The target is a transthyretin-like family-containing protein from Strongyloididae, possibly a single domain of it.

Target sequence: MFFHLSKIIFLSISFTLTYCCSATSSKNVYSTGVKGIVTCNGTPAKNVKVQIYDKNAIGKDTEISYGFSDEKGRFGIRGNEKVVIGNFNPYYAITHNCNNDNQICKRKFTNEINKKYIEKNTRSYDVYDAGVIELAPKRSNELRDCSV

Starting minibinder sequence: MKELAEKFLEEMNKIESEFLKDLAKAKSKEELEKAYEKFEKQMDKLGKDFQKGLNELIANDKDYDFELAMELTKIYFPRFGQFDNIFDELFDQ

The two are predicted to dock like this:
């Protein structure tokens, strides 16, 4: 329910923002997201980990969000990062056990996020739809994730 | 899930209300910057804690609701970003 107080606060904020252009802002806060459906040999894969990273020129890449697929193989995550120095170069990673007989290490691969879905603000909620991702095939950038 | 979503929205309202109070009291650019920085950190932490809560629901086979989770994303990010341009509008940058 929309309260009278909420209307007053909202109008005050809207008035301020309405008279100013979208900006040449120096906020340096970026956001992006990814969604999709993961399958293993055609069957929805639950509990598949999906992460969004920002690729750093120096040091470890920064994890900005993570999530897991549900019973229907669906995942959807969005994250943001304040980047003071350098560029925002996001990608997503999928870590899974499809066709994996190793009890310690998982299969992991990465993929690009379409640049259309990279925002220099946190006002958008759009996510890149990666579509249906079948996990069975080995990808050329696949690696082992042995985080024990 | 319903309880996690309700707590998330309630905390978001508290953070916004606190920011507006700090904004009304601010008498300098430095005070406005501090108020916004506090808001930004609180919202960021809230979003990360919420995502962690969602992930725990999935991991423990609890009552996770994908559609509700996506709807809450549609609420959170615009509210996080609603004040992004306030300093550009008040101070030439």

All structures and binding outcomes described here were computed, not measured.

## Step 1: Phe80Lys

Set against the starting design, the Phe80Lys variant was predicted to bind less well. Phe80, in the binder's third helix, had rested against the target's Thr122, whereas lysine only grazed the target's Asn80. The binder shifted, picking up contacts elsewhere but losing the salt bridge from its Glu40 to the target's Lys82. A flexible, charged chain was probably a poor substitute for the ring.

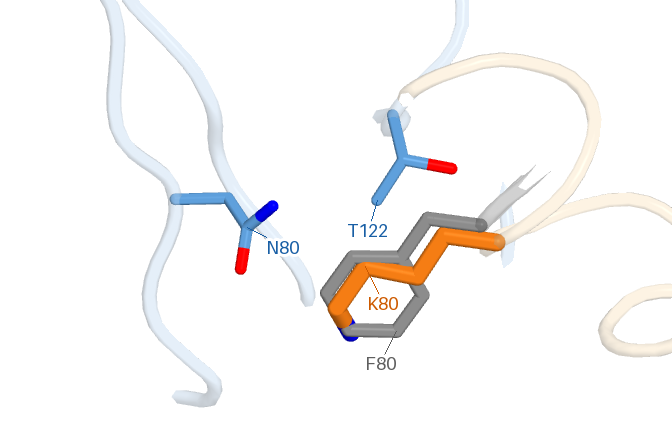
Phe80Lys near the target's Asn80 and Thr122, with the old side chain in gray, the new one in orange and target residues in blue. These views use one predicted model apiece and draw its polar contacts as dashes; some don't hold up in repeat predictions, and the text doesn't count them.

## Step 2: Phe80Trp and Gly81Asn

Following Phe80Trp and Gly81Asn, predicted binding was reduced. Tryptophan leaned on the target's Arg123 instead of Thr122. Where glycine had hydrogen-bonded to Thr122 through its backbone, asparagine bonded to both Thr122 and the Arg123 backbone. However, the binder's Asn55 lost its hydrogen bond to the target's Tyr66 backbone, and its Met70 left the target's Gly76. The larger ring may have displaced the helix, but this step could not separate the two replacements.

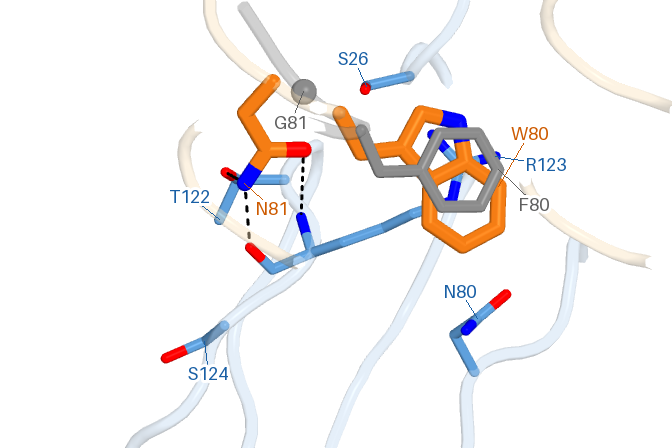
Phe80Trp and Gly81Asn near the target's Thr122 and Arg123, with the old binder laid onto the new pose.

## Step 3: Phe66Trp

After Phe66Trp, the binder was expected to bind far more loosely. Phe66, in the third helix, had lain against Arg74 and Phe75 on a target strand. With tryptophan, no reliable binding arrangement emerged, suggesting that the double ring did not fit the spot.

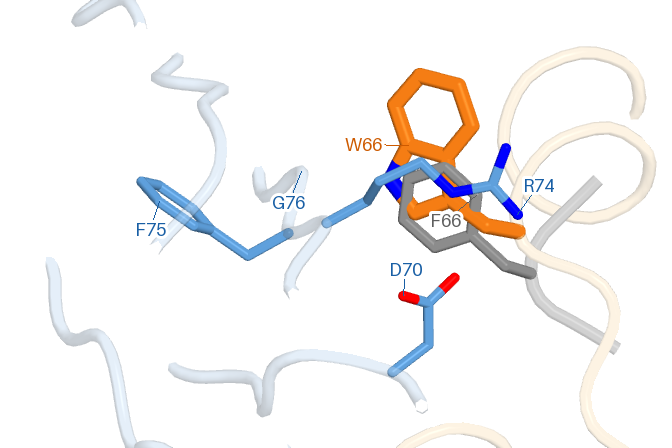
Phe66Trp beside the target's Asp70, Arg74, Phe75 and Gly76.

## Step 4: Glu30Lys

In the modelled complex, the Glu30Lys variant bound about as favorably as the best design so far. Neither side chain at this second-helix position made lasting contact with the target, which probably explained why reversing the charge mattered so little. Glu30 stayed.

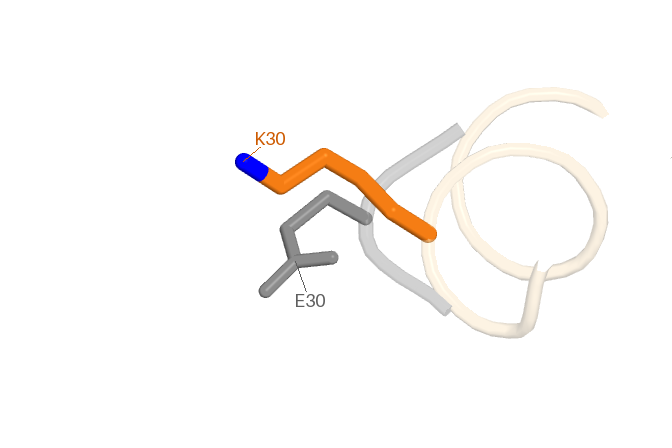
Glu30Lys, with no target residue close enough to be drawn.

## Step 5: Lys74Ile and Asn85Ser

Together, Lys74Ile and Asn85Ser severely compromised predicted affinity. In the third helix, Lys74 had lain against the target's Tyr125, while Asn85 only brushed its Arg123. The variant could not be placed on the target with confidence. Lysine's long hydrocarbon stem can cover an aromatic ring in a way that short, branched isoleucine may not, though neither replacement was tested alone.

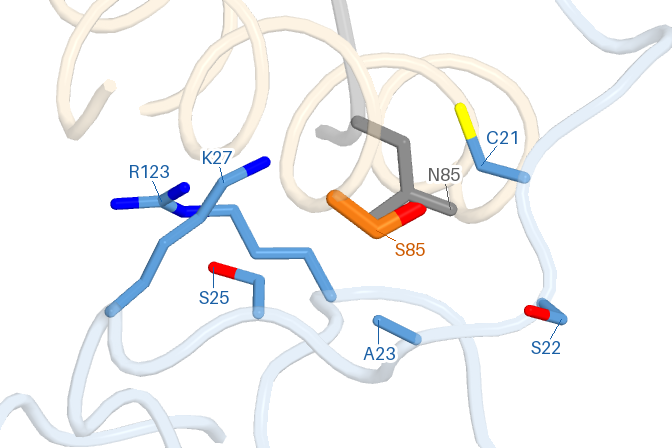
Asn85Ser near the target's Ser25, Lys27 and Arg123.

## Step 6: Pro78Met

Compared with the best design so far, the Pro78Met variant was essentially indistinguishable in predicted binding. Methionine took over proline's contact with the target's Tyr125. The binder's Asp84 gained hydrogen bonds to the target's Thr122, while its Asn55 and Ile58 lost contacts with the target's Tyr66 and Phe68. These changes apparently cancelled out, and the starting design remained the best.

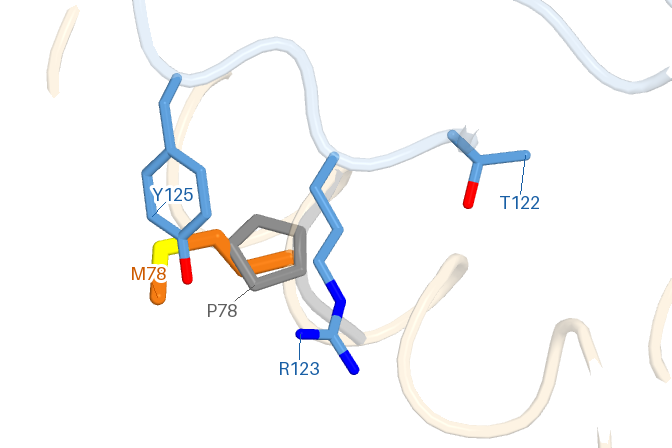
Pro78Met beside the target's Thr122, Arg123 and Tyr125.

## Step 7: Pro78Met and Gly81Asn

With Pro78Met and Gly81Asn combined, predicted binding was enhanced. Methionine made no lasting target contact this time, but asparagine hydrogen-bonded to the target's Thr122 and Arg123 backbone, where glycine had bonded only to Thr122. The binder's Asp88 also gained a hydrogen bond to the target's Ser26.

Since Pro78Met alone had been neutral, asparagine likely made the difference, its amide suiting this polar loop. It may still have needed methionine, since removing a proline can relax a helix. Both replacements were carried forward.

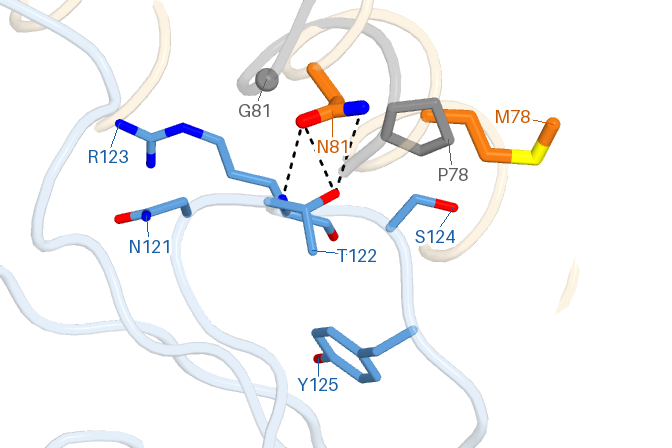
Pro78Met and Gly81Asn beside the target's Thr122, Arg123 and Tyr125.

## Step 8: Thr73Gln

After Thr73Gln, the binder was predicted to bind much as before. Threonine, in the third helix, had touched the target's Arg78, while the longer glutamine hydrogen-bonded to the backbone of its Gly76. Meanwhile, the binder's Asn81 lost its bond to the target's Thr122. The exchange seemed roughly even, and Thr73 was retained.

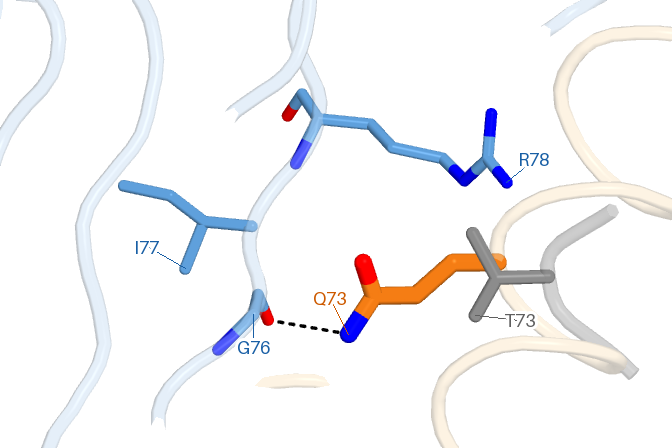
Thr73Gln beside the target's Gly76, Ile77 and Arg78.

## Step 9: Phe66Ile

In the modelled complex, the Phe66Ile variant bound far less favorably than the best design so far. Phenylalanine had covered the target's Arg74, Phe75 and Gly76, and isoleucine left the binder without a dependable placement. Given the tryptophan result, being hydrophobic was apparently not enough, and the site seemed to need a flat ring of a particular size.

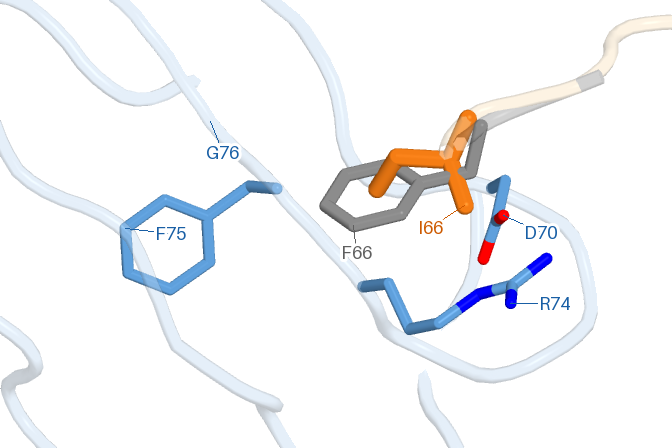
Phe66Ile near the target's Arg74, Phe75 and Gly76, with the variant laid onto the earlier design's pose.

## Step 10: Phe87Gln

The Phe87Gln replacement left predicted affinity largely intact. Phe87, late in the third helix, had rested on the target's Ser25, and glutamine found no steady partner. The binder's Asn81 switched a hydrogen bond from the target's Thr122 to its Asn80, and the binder's Asn55 gained one to the target's Tyr66. The ring's contact appeared dispensable, but with nothing gained overall, Phe87 stayed.

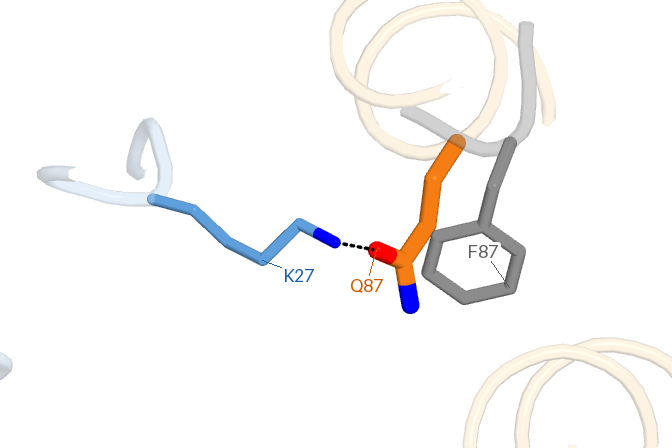
Phe87Gln near the target's Lys27, with the old binder laid onto the new pose.

## Step 11: Ile58Ala

Measured against the best design so far by prediction, the Ile58Ala variant was the weaker binder. Isoleucine, in the second helix, had pressed against the target's Phe68, whereas alanine scarcely reached Phe68 and neighboring Asn47. The bond from the binder's Asp88 to the target's Ser26 also disappeared. A lone methyl group probably buried too little of the exposed aromatic ring.

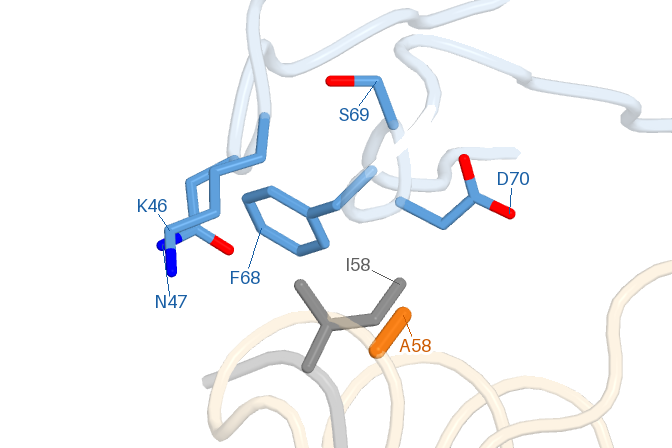
Ile58Ala beside the target's Asn47 and Phe68.

## Step 12: Tyr36Phe and Asn55Gln

Following Tyr36Phe and Asn55Gln, both in the second helix, predicted binding was sharply reduced. Tyr36 had touched the target's Ser25, and Asn55 had nestled against its Tyr66 and Phe68. No trustworthy complex emerged for the variant. Glutamine's extra carbon may have spoiled a close fit, or tyrosine's missing hydroxyl may have mattered; the contacts could not say which.

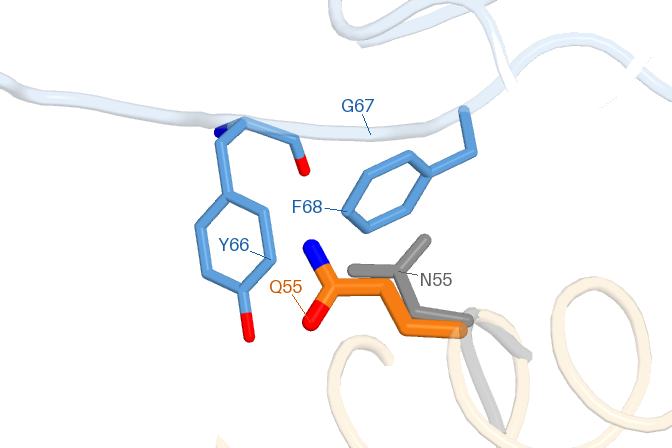
Asn55Gln near the target's Tyr66, Gly67 and Phe68, with the variant laid onto the earlier design's pose.

## Step 13: Asp61Lys and Phe66Tyr

After Asp61Lys and Phe66Tyr, the binder was expected to hold on far more loosely. Asp61, in the loop between the second and third helices, had formed a salt bridge with the target's Lys46, so lysine risked repulsion there. Tyrosine added a polar hydroxyl to the ring that had covered the target's Arg74 to Gly76. The variant's placement was uncertain, and either change could have been responsible.

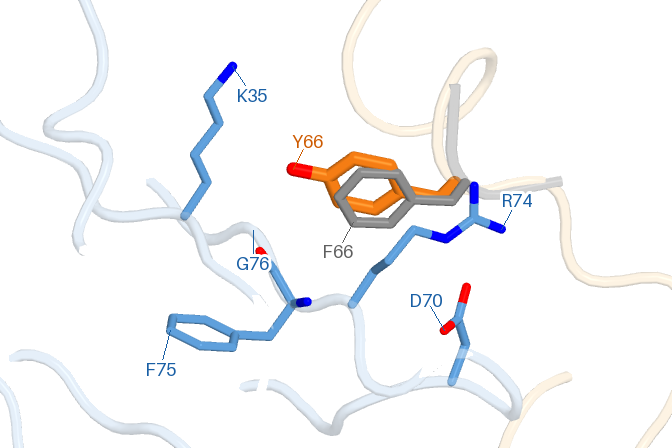
Phe66Tyr near the target's Lys35, Arg74, Phe75 and Gly76, with the variant laid onto the earlier design's pose.

## Step 14: Asp61Phe and Phe66Leu

In the modelled complex, the variant with Asp61Phe and Phe66Leu bound much less favorably than the best design so far. Phenylalanine at 61 could not form a salt bridge with the target's Lys46, and leucine at 66 had no flat face to lay over the target's strand. Again, no convincing arrangement appeared. Because changing Phe66 alone had already been so costly, the importance of Asp61 remained unresolved.

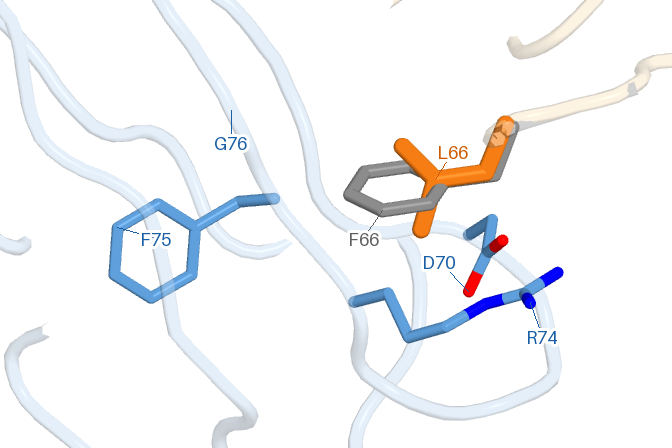
Phe66Leu near the target's Arg74, Phe75 and Gly76, with the variant laid onto the earlier design's pose.

## Step 15: Phe77Val

The Phe77Val replacement boosted predicted affinity. In the middle of the third helix, phenylalanine had leaned on the target's Arg78, whereas valine tucked against its Arg123 and Tyr125. The binder shifted, and Asp44 in its second helix gained a salt bridge to Arg123. The smaller side chain plausibly let the binder settle better against this loop. Val77 was carried forward.

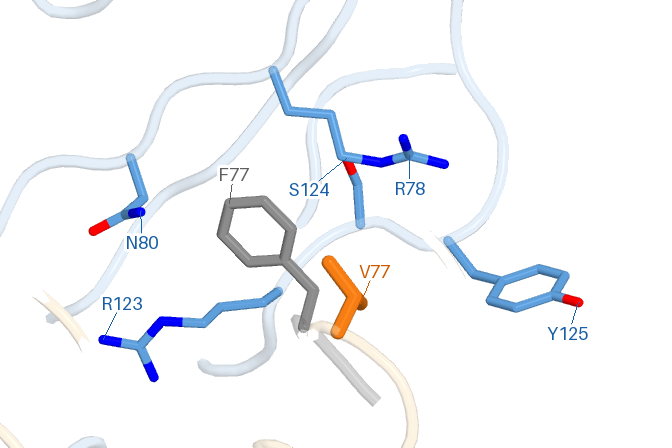
Phe77Val among the target's Arg78, Arg123 and Tyr125.

## Step 16: Val77Tyr

Set against the best design so far, the Val77Tyr variant was inferior in predicted binding. Tyrosine kept valine's contacts with the target's Arg123 and Tyr125 and also reached Arg78. Yet the binder's Thr73 lost its hydrogen bond to Arg78, and its Asn55 lost one to the target's Tyr66 backbone. Like phenylalanine, tyrosine seemed too bulky here, touching more of the target at the expense of the wider fit.

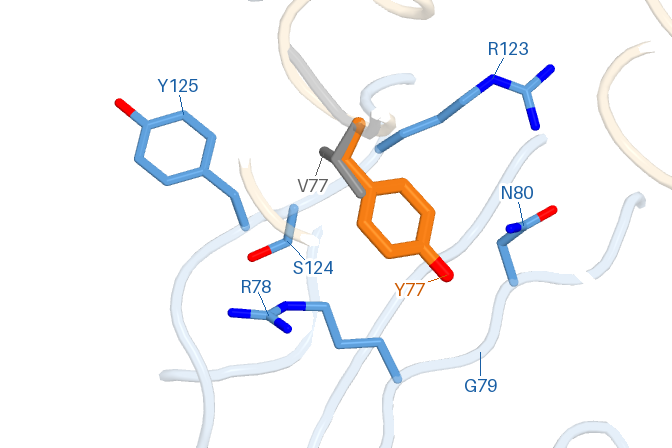
Val77Tyr among the target's Arg78, Arg123 and Tyr125, with the old binder laid onto the new pose.

## Step 17: Phe80Lys and Phe87Tyr

Following Phe80Lys and Phe87Tyr, predicted binding fell steeply. Phe80 had lain against the target's Arg123, while lysine instead touched Thr122 and hydrogen-bonded to the target's Ser26 and Asn121. Tyr87 made fuller contact with the target's Ser25 than phenylalanine had. However, the binder's Glu40 and Asp44 lost their salt bridges to Arg123, and Glu40 also lost the target's Lys82. As in step 1, lysine may have disturbed this positively charged region, though a contribution from Tyr87 could not be excluded.

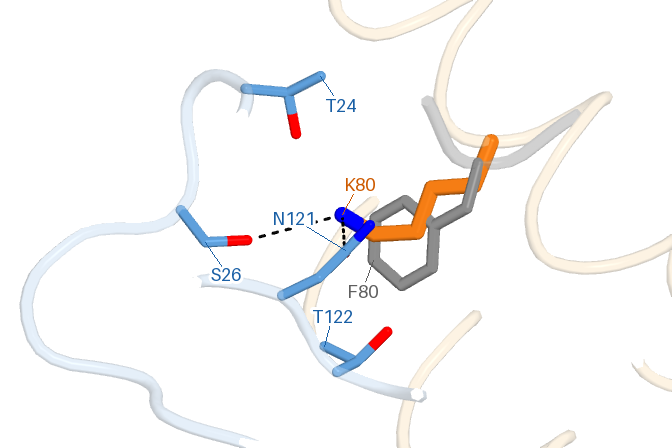
Phe80Lys near the target's Ser26, Asn121 and Thr122, with the old binder laid onto the new pose.

## What this target wants

The best design overall came from step 15 and carried Phe77Val, Pro78Met and Gly81Asn. It was predicted to bind far better than the start, with a confidently modelled interface.

Final sequence: MKELAEKFLEEMNKIESEFLKDLAKAKSKEELEKAYEKFEKQMDKLGKDFQKGLNELIANDKDYDFELAMELTKIYVMRFNQFDNIFDELFDQ

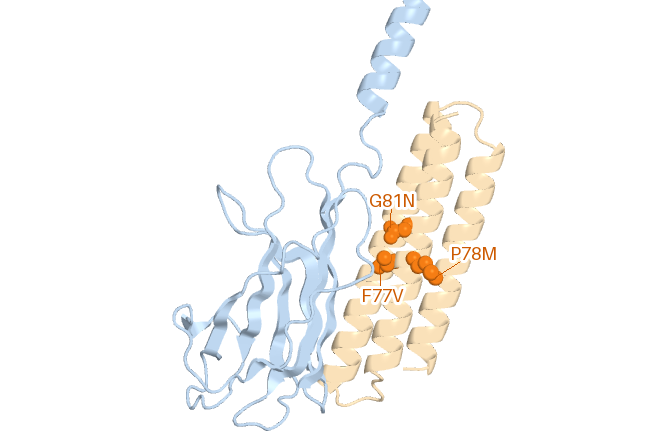
The final complex, with the target in pale blue, the binder in pale orange and side chains that differ from the start as orange spheres.

Along the target's strands, the predictions favored phenylalanine at binder position 66, against Arg74 and Phe75, and a substantial hydrophobic side chain at 58, over Phe68. At the target's Thr122 to Tyr125 loop, they favored compact valine at 77, phenylalanine at 80 and a hydrogen-bonding asparagine at 81, which helped when paired with Met78. The binder's Asn55 and Lys74 looked worth keeping, although each was changed only as part of a pair.

The best model also matched the target's positive charges with acids: the binder's Glu40, Asp44 and Asp84 met Arg123, Glu40 also met Lys82, Asp61 met Lys46, and Glu67 met Arg74. Binder positions 30, 73 and 87 each tolerated a replacement. The predictions argued against replacing Phe66, trimming Ile58 to alanine, putting an aromatic ring at 77 or bringing a positive charge to 80.